# Side-chain replacements in a minibinder against a CBS domain-containing protein

The target was a CBS domain-containing protein from Nocardiopsaceae.

Target sequence: MNVREIMTSPVDAVPPVASVAEVAREMERTGVGCLVVLDQEIVGIVTDRDLVIRCVARGLPAEQTLVRDVMSRDVMVVGPDNPVEDVFDVFGHHAFRRLPVVEGRSLVGLVTVDDLLLRAHYMFSGLLGPISMETLVPRSREPAAGPRQRTGAEGG

Starting minibinder sequence: MSFLENLLRLLGKMVPDGDEPLAGRFEPIYERFFSGNPDDDERFQRDFERFIRSFIRYLRRRR

Predicted starting complex, target first:
């Protein structure tokens, strides 16, 4: 089983020159707490906690502070053709729950612990019958702001 | 090593020890998987689904 089989694609990203205020609005609009920082290739990752700790707590103005000045630069990545065991190894040795998938210099996907859990759920659904999507999805049904690959049914 | 085995070993590192309700749901699942034939056990499968639900809720709290 390869990373390509479990990754989410495409991935929401922001440029490194985006302000903290713009990043916060993008997080609000998409409902995510983490964004990849992309300048042709991945240059960092930023979380809502980073905005609080590294901008707001320091008294920096959100409209004038750039995401490149608050992001984490040392981002671990995996390839889409890597065995999924590499993802388990990374998550087992680090506290972060998200791992960008890069092919060459291109960001092609994202793997999360939630994706691994969902994959396990589908494996059991093949043995016992379908588990209701309501058990794995938040009670409120919010449309994802990112790309859609559904064929006409309302996405989850 | 199978996907499920890798997942259970990872979850063992992520689930807090002690009296947490999540740990109480996880430990029997882990023990049964590594000691028996979990795929034929309807109780294992039901307990694992219940654990997944609880664990997803736990992850959302830790934002």
């Amino acid at each position: 089983m390869n990373v390509r089989e479990i990754m989410t694609s495409p991935v929401d990203a922001v440029p490194p020159v985006a302000s903290v205020a713009e990043v916060a609005r993008e997080m609000e609009r998409t409902g995510v707490g983490c964004l990849v920082v992309l300048d042709q290739e991945i240059v960092g990752i930023v979380t809502d906690r980073d905005l609080v700790i590294r901008c707001v707590a320091r008294g920096l103005p959100a409209e004038q502070t750039l995401v490149r000045d608050v992001m984490s630069r040392d981002v671990m990545v995996v390839g889409p053709d890597n065995p999924v065991e590499d993802v388990f190894d990374v998550f087992g040795h680090h506290a972060f729950r998200r791992l960008p998938v890069v092919e060459g210099r291109s960001l092609v996907g994202l793997v999360t612990v939630d994706d691994l859990l969902l994959r396990a759920h589908y494996m059991f659904s093949g043995l016992l019958g379908p588990i209701s999507m309501e058990t794995l999805v938040p009670r409120s049904r919010e449309p994802a702001a990112g790309p859609r690959q559904r064929t006409g049914a309302e996405g989850g | 090593m199978s996907f499920l085995e890798n997942l259970l070993r990872l979850l063992g590192k992520m689930v807090p020890d002690g009296d947490e309700p999540l740990a109480g749901r996880f430990e029997p699942i882990y023990e049964r998987f590594f000691s028996g034939n979990p795929d034929d056990d309807e109780r294992f499968q039901r307990d694992f689904e219940r654990f997944i639900r609880s664990f997803i809720r736990y992850l959302r709290r830790r934002r």

Every structure and outcome described here was computed, and none rests on a binding measurement.

## 1. Leu59Met

Leu59, in the binder's third helix, lay against target Arg97 and Val113 and formed a hydrogen bond involving backbone with Arg97. Replacing it with methionine left predicted binding essentially unchanged, so the starting design remained the template, the best design so far. The binder shifted and Met59 found no lasting partner, suggesting that the leucine's contacts were dispensable.

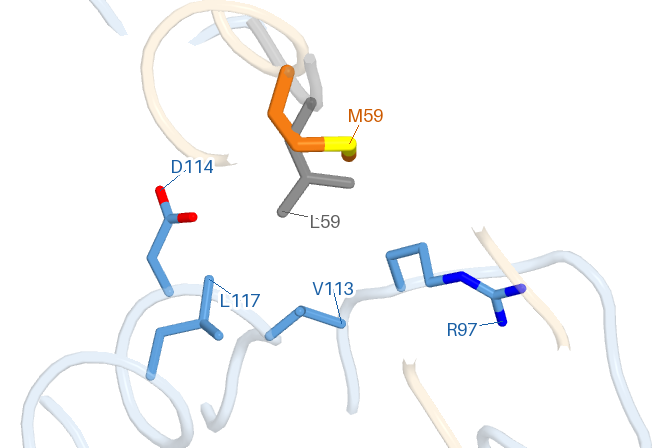
Leu59Met is shown near target Arg97, Val113, Asp114 and Leu117, with the old side chain gray, the new one orange and target residues blue. Dashes in these pictures mark polar contacts in a single prediction; a bond that most other predictions lack is treated as absent in the text.

## 2. Leu10Lys

In the first helix, binder Leu10 rested on target Phe88 and Phe91. Its replacement by lysine brought a large predicted loss and was discarded. The variant could not be placed reliably on the target, probably because a charged amine is costly to bury against aromatic rings that had suited a nonpolar side chain.

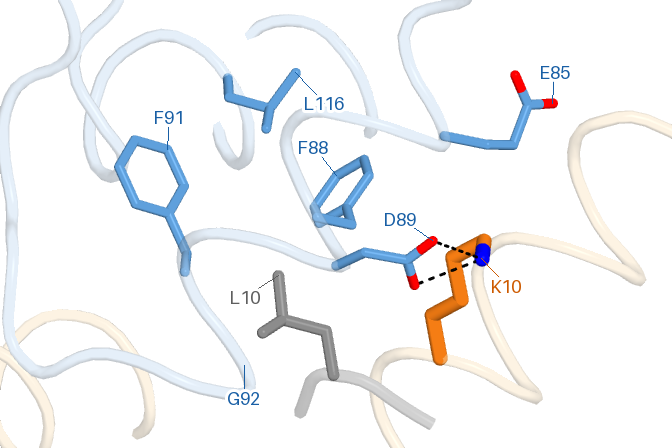
Leu10Lys is shown with target Glu85, Phe88, Asp89, Phe91, Gly92 and Leu116.

## 3. Leu11Ile and Ile56Asn

Binder Leu11, in the first helix, touched target Leu117, while Ile56, in the third, touched Leu117 and Leu136. With isoleucine at 11 and asparagine at 56, computed binding fell sharply, and neither was kept. No dependable binding arrangement emerged. Isoleucine branches closer to the backbone than leucine, and asparagine is short and polar, so either or both could have spoiled the packing around Leu117.

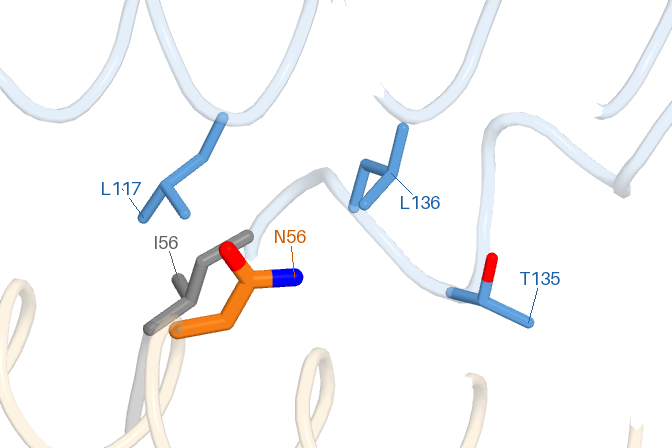
Ile56Asn is shown near target Leu117, Thr135 and Leu136, with the variant superposed on the template's pose.

## 4. Leu11Phe

Binder Leu11, the first-helix neighbor of target Leu117, was next replaced on its own with phenylalanine. This variant underperformed the template in silico and was dropped. Its position on the target was uncertain. Since both residues are hydrophobic, the likelier problem was shape, with a broad, rigid ring fitting poorly where leucine had sat.

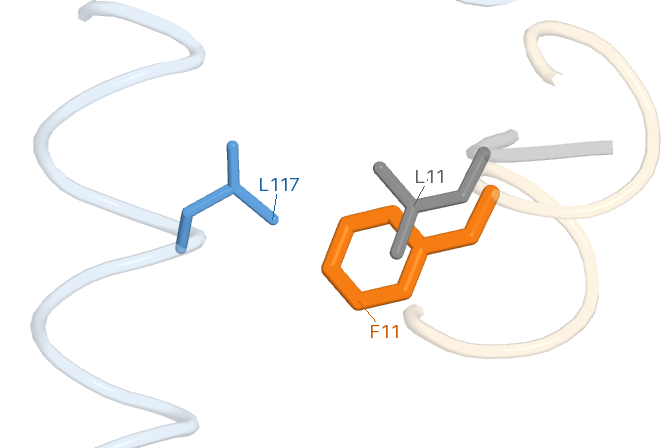
Leu11Phe is shown beside target Leu117.

## 5. Asp39Ile

Asp39, in the binder loop preceding the third helix, had no persistent contact with the target. The predicted effect of replacing it with isoleucine was positive, and the variant became the template. The binder settled differently, with Ile39 against target Phe124. A nonpolar side chain could presumably cover part of this ring, which a carboxylate that prefers water would do poorly.

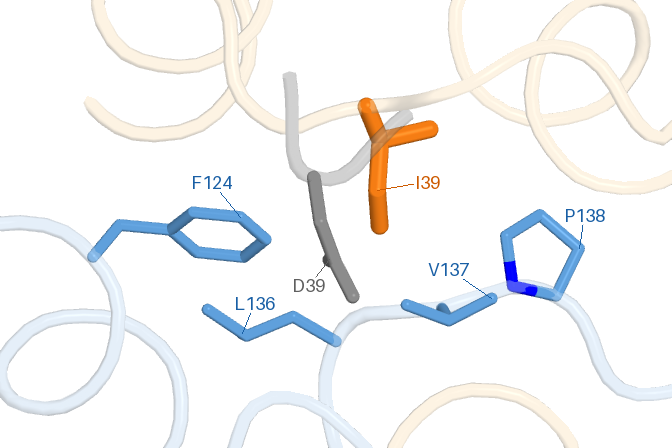
Asp39Ile is shown with target Phe124, Leu136, Val137 and Pro138, the old binder being superposed on the new pose.

## 6. Lys13Ile and Glu31Ser

Binder Lys13, in the first helix, only grazed target Gly92, and Glu31, in the second, had no regular target partner. Changed to isoleucine and serine respectively, they gave a variant that ranked far lower and was set aside. No convincing complex was modelled. The sparse original contacts do not explain the loss, and it cannot be assigned to either replacement.

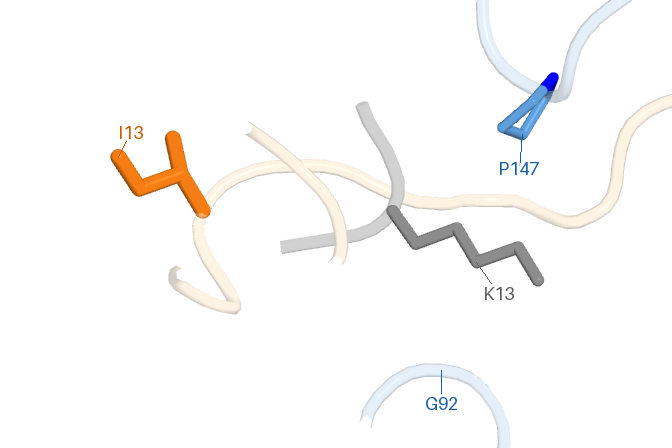
Lys13Ile is shown with target Gly92 and Pro147, the variant being overlaid on the template's pose.

## 7. Arg63Gln

The binder's terminal Arg63 formed a salt bridge with target Asp48 but also lay near the like charge of target Arg98. Glutamine here was neutral for predicted binding, and arginine was retained. In a shifted pose, Gln63 made a backbone-mediated hydrogen bond with target Arg49. Removing the charge eliminated an attraction and a repulsion together, and these may have roughly cancelled.

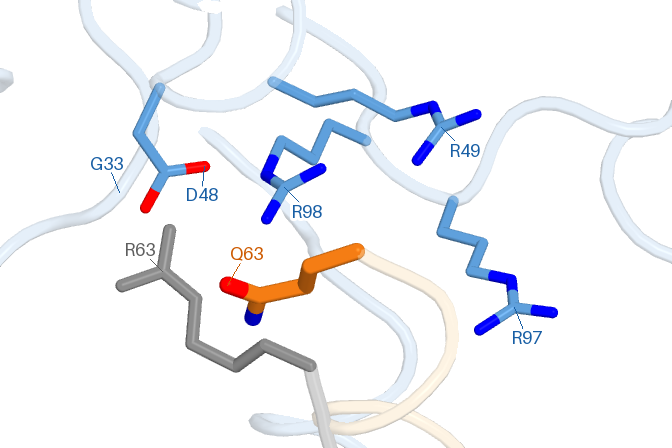
Arg63Gln is shown among target Gly33, Asp48, Arg49, Arg97 and Arg98.

## 8. Asp19Pro

Asp19, in the loop after the binder's first helix, did not engage the target. Proline at this position produced neither a clear predicted gain nor a loss, and the template stood. Pro19 also stayed off the target, although the binder moved and its Lys13 gained a hydrogen bond to the backbone of target Gly92. The loop apparently tolerated proline's rigidity.

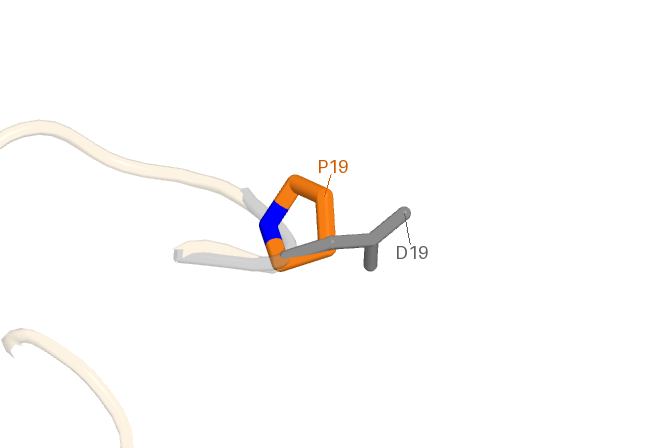
Asp19Pro is shown with the old binder overlaid on the new pose and no target residue near enough to draw.

## 9. Ile56Arg

In the current template, Ile56 of the binder's third helix only brushed target Leu117. The arginine variant outperformed that template in silico and took its place. With the pose adjusted, Arg56 formed a salt bridge to target Asp114 and lay along Leu117 and Leu118. Arginine probably suited this boundary between nonpolar and acidic surface because its hydrocarbon stem could cover the leucines while its charged tip reached the carboxylate. The earlier asparagine offered neither that reach nor that charge.

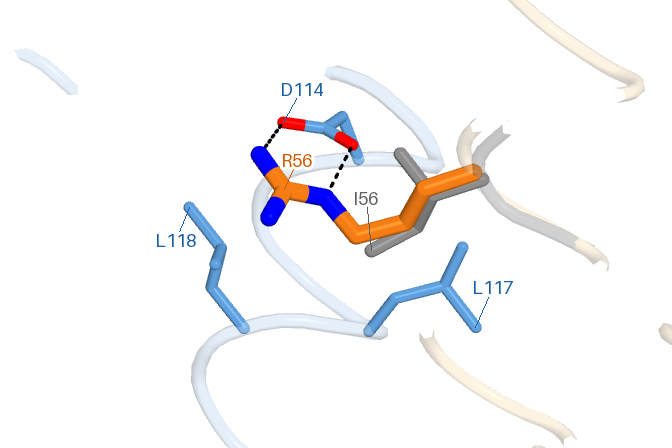
Ile56Arg is shown with target Asp114, Leu117 and Leu118.

## 10. Leu8Phe

Leu8, in the binder's first helix, lacked a consistent target contact. Computed binding held about level when it became phenylalanine, and the replacement was not adopted. Phe8 reached target Phe124 and, as the pose changed, binder Leu4 met target Met123, but binder Leu7 lost contact with target Leu117. Packing seems to have been redistributed with little net benefit.

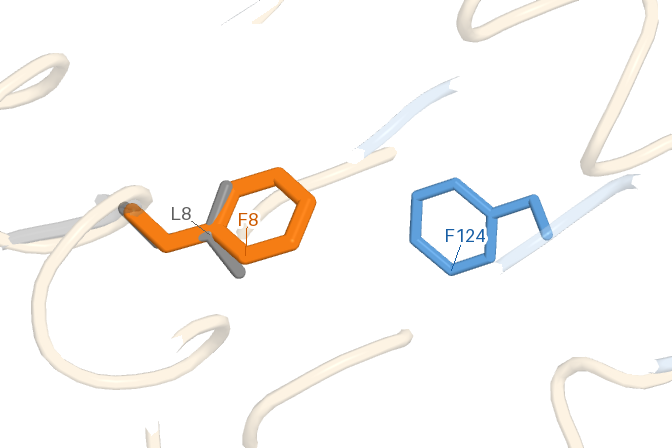
Leu8Phe is shown beside target Phe124.

## 11. Asp40Gly

Binder Asp40, next to Ile39 in the loop, had no stable partner on the target. The glycine variant ranked alongside the template, which was kept. The binder moved, but Gly40 made no lasting contact either, suggesting that this side chain contributed little.

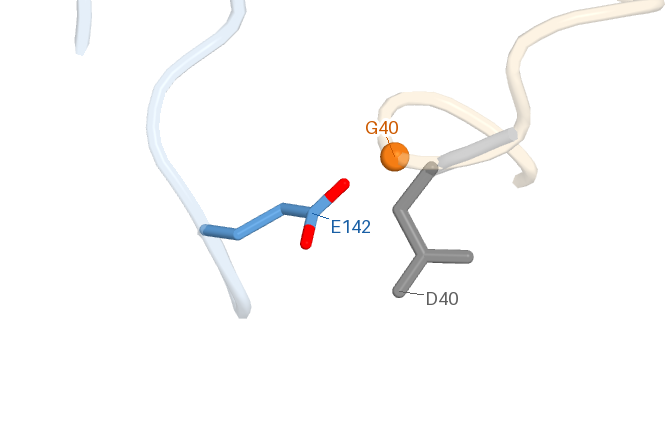
Asp40Gly is shown near target Glu142, with the old binder superposed on the new pose.

## 12. Phe55Pro

Phe55, in the binder's third helix, sat against target Leu117. For proline the predicted effect was strongly negative, and phenylalanine stayed. The variant had no well-defined placement on the target. Proline removed the aromatic surface and cannot donate a helical backbone hydrogen bond, so lost packing and a distorted helix were both plausible causes.

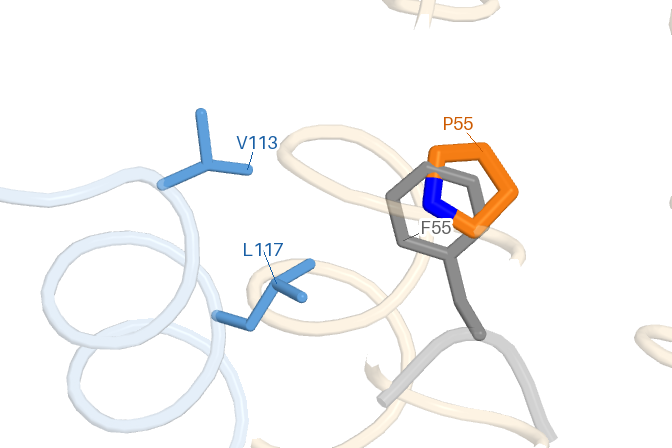
Phe55Pro is shown with target Val113 and Leu117, the variant being laid over the template's pose.

## 13. Gln45Leu and Phe48Trp

In the binder's third helix, Gln45 touched target Phe124 and Leu128, and Phe48 touched target Ala120 and Phe124. Introducing leucine at 45 and tryptophan at 48 gave a predicted gain, and both entered the template.

Each kept the earlier contacts, with Leu45 adding target Ser125 and Trp48 adding target Leu117. Elsewhere, binder Leu4 gained contact with target Ala120 and Met123, and binder Phe33 with target Phe124. A less polar side chain and a larger ring probably covered this hydrophobic helix face more fully, although their separate contributions were not resolved.

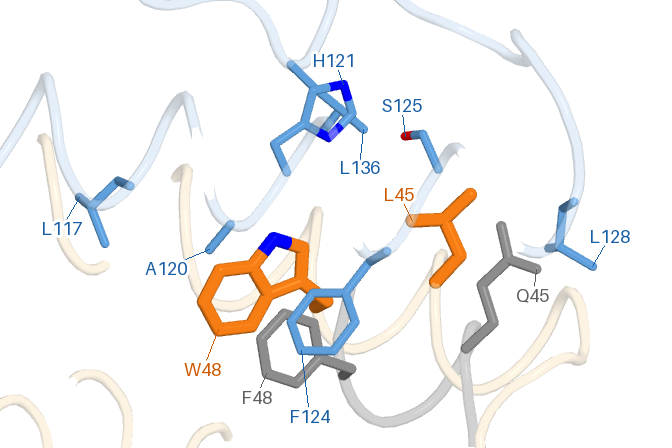
Gln45Leu and Phe48Trp are shown with target Leu117, Ala120, His121, Phe124, Ser125, Leu128 and Leu136.

## 14. Leu11Pro

Binder Leu11, still adjoining target Leu117, was replaced with proline. Computed binding went down steeply, and the variant was rejected. No reliable pose was obtained. Proline may have disrupted the first helix, but the losses in the phenylalanine and isoleucine variants were also consistent with a need for leucine's particular shape.

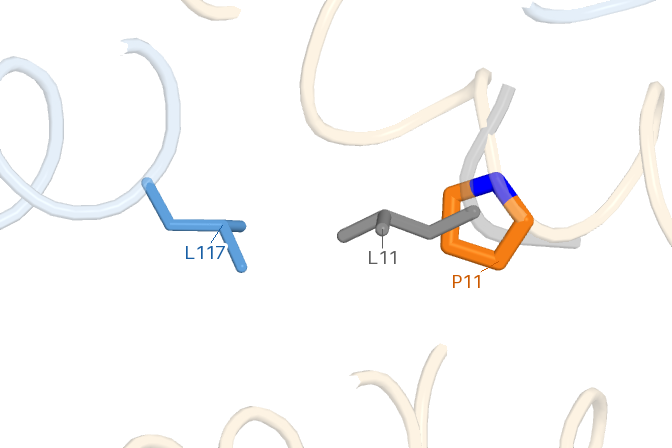
Leu11Pro is shown next to target Leu117.

## 15. Met14Thr

Met14, in the binder's first helix, leaned on Arg97 in a target loop. With threonine in its place, the variant underperformed badly in silico and was not carried forward. The binder shifted, and Thr14 held no regular contact. Threonine was probably too short to stand in for the flexible methionine, and it is also less favorable in a helix.

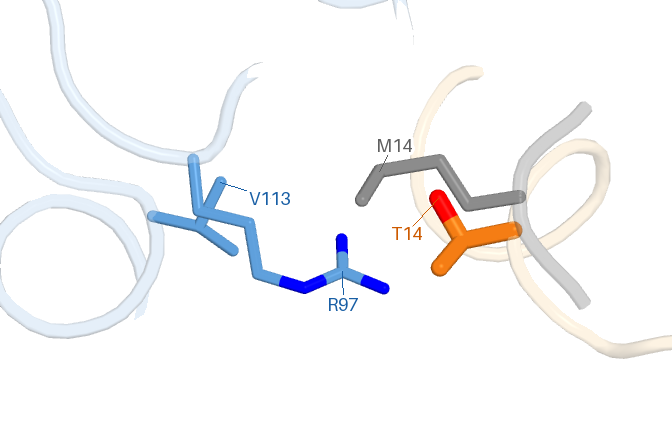
Met14Thr is shown with target Arg97 and Val113.

## 16. Asn6Met

Asn6, in the binder's first helix, lay against target Phe88. The methionine variant ranked higher and became the template. Met6 maintained the Phe88 contact and extended to target Glu85. Its longer, nonpolar side chain likely covered the ring and the glutamate's hydrocarbon portion better than a short amide, and methionine also favors helical structure.

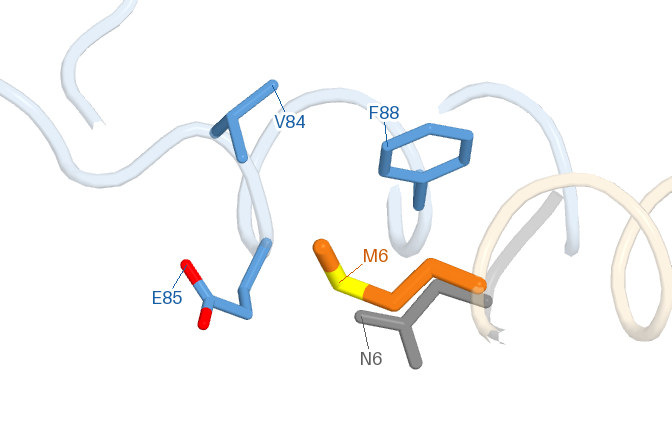
Asn6Met is shown with target Val84, Glu85 and Phe88.

## The resulting design and the target's preferences

The best design carried Asn6Met, Asp39Ile, Gln45Leu, Phe48Trp and Ile56Arg. It showed a large predicted gain over the starting design, and its interface was modelled with confidence.

Final minibinder sequence: MSFLEMLLRLLGKMVPDGDEPLAGRFEPIYERFFSGNPIDDERFLRDWERFIRSFRRYLRRRR

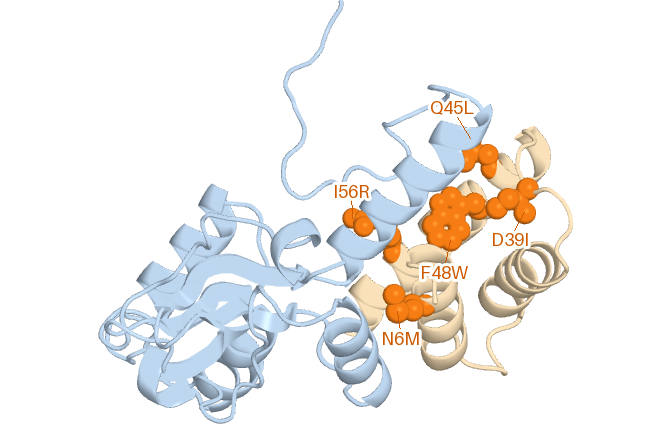
The whole final complex is shown with the target pale blue, the binder pale orange and side chains that differ from the start as orange spheres.

The predictions favored broad nonpolar coverage of the target's helices. Target Phe88 was covered by binder Phe3, Met6, Leu7 and Leu10, with Leu10 also meeting Phe91. Target Leu117 was enclosed by binder Leu7, Leu11, Ile52 and Phe55, while target Phe124 was surrounded by binder Leu4, Phe33, Ile39, Phe44, Leu45 and Trp48. Several of these positions were never varied, so their importance was inferred from contacts alone.

Among the binder residues tried, the predictions favored methionine at 6 and 14, leucine at 10 and 11, isoleucine at 39, phenylalanine at 55, and leucine at 45 together with tryptophan at 48. Charge was favored at 56, where arginine could reach target Asp114, whereas the salt bridge from position 63 offered no clear advantage. The replacements at 8, 19, 40 and 59 mattered little. The predictions argued against a charge facing target Phe88 and Phe91, an aromatic ring at binder position 11, a short polar residue at 14, and proline in the helices that carried the interface.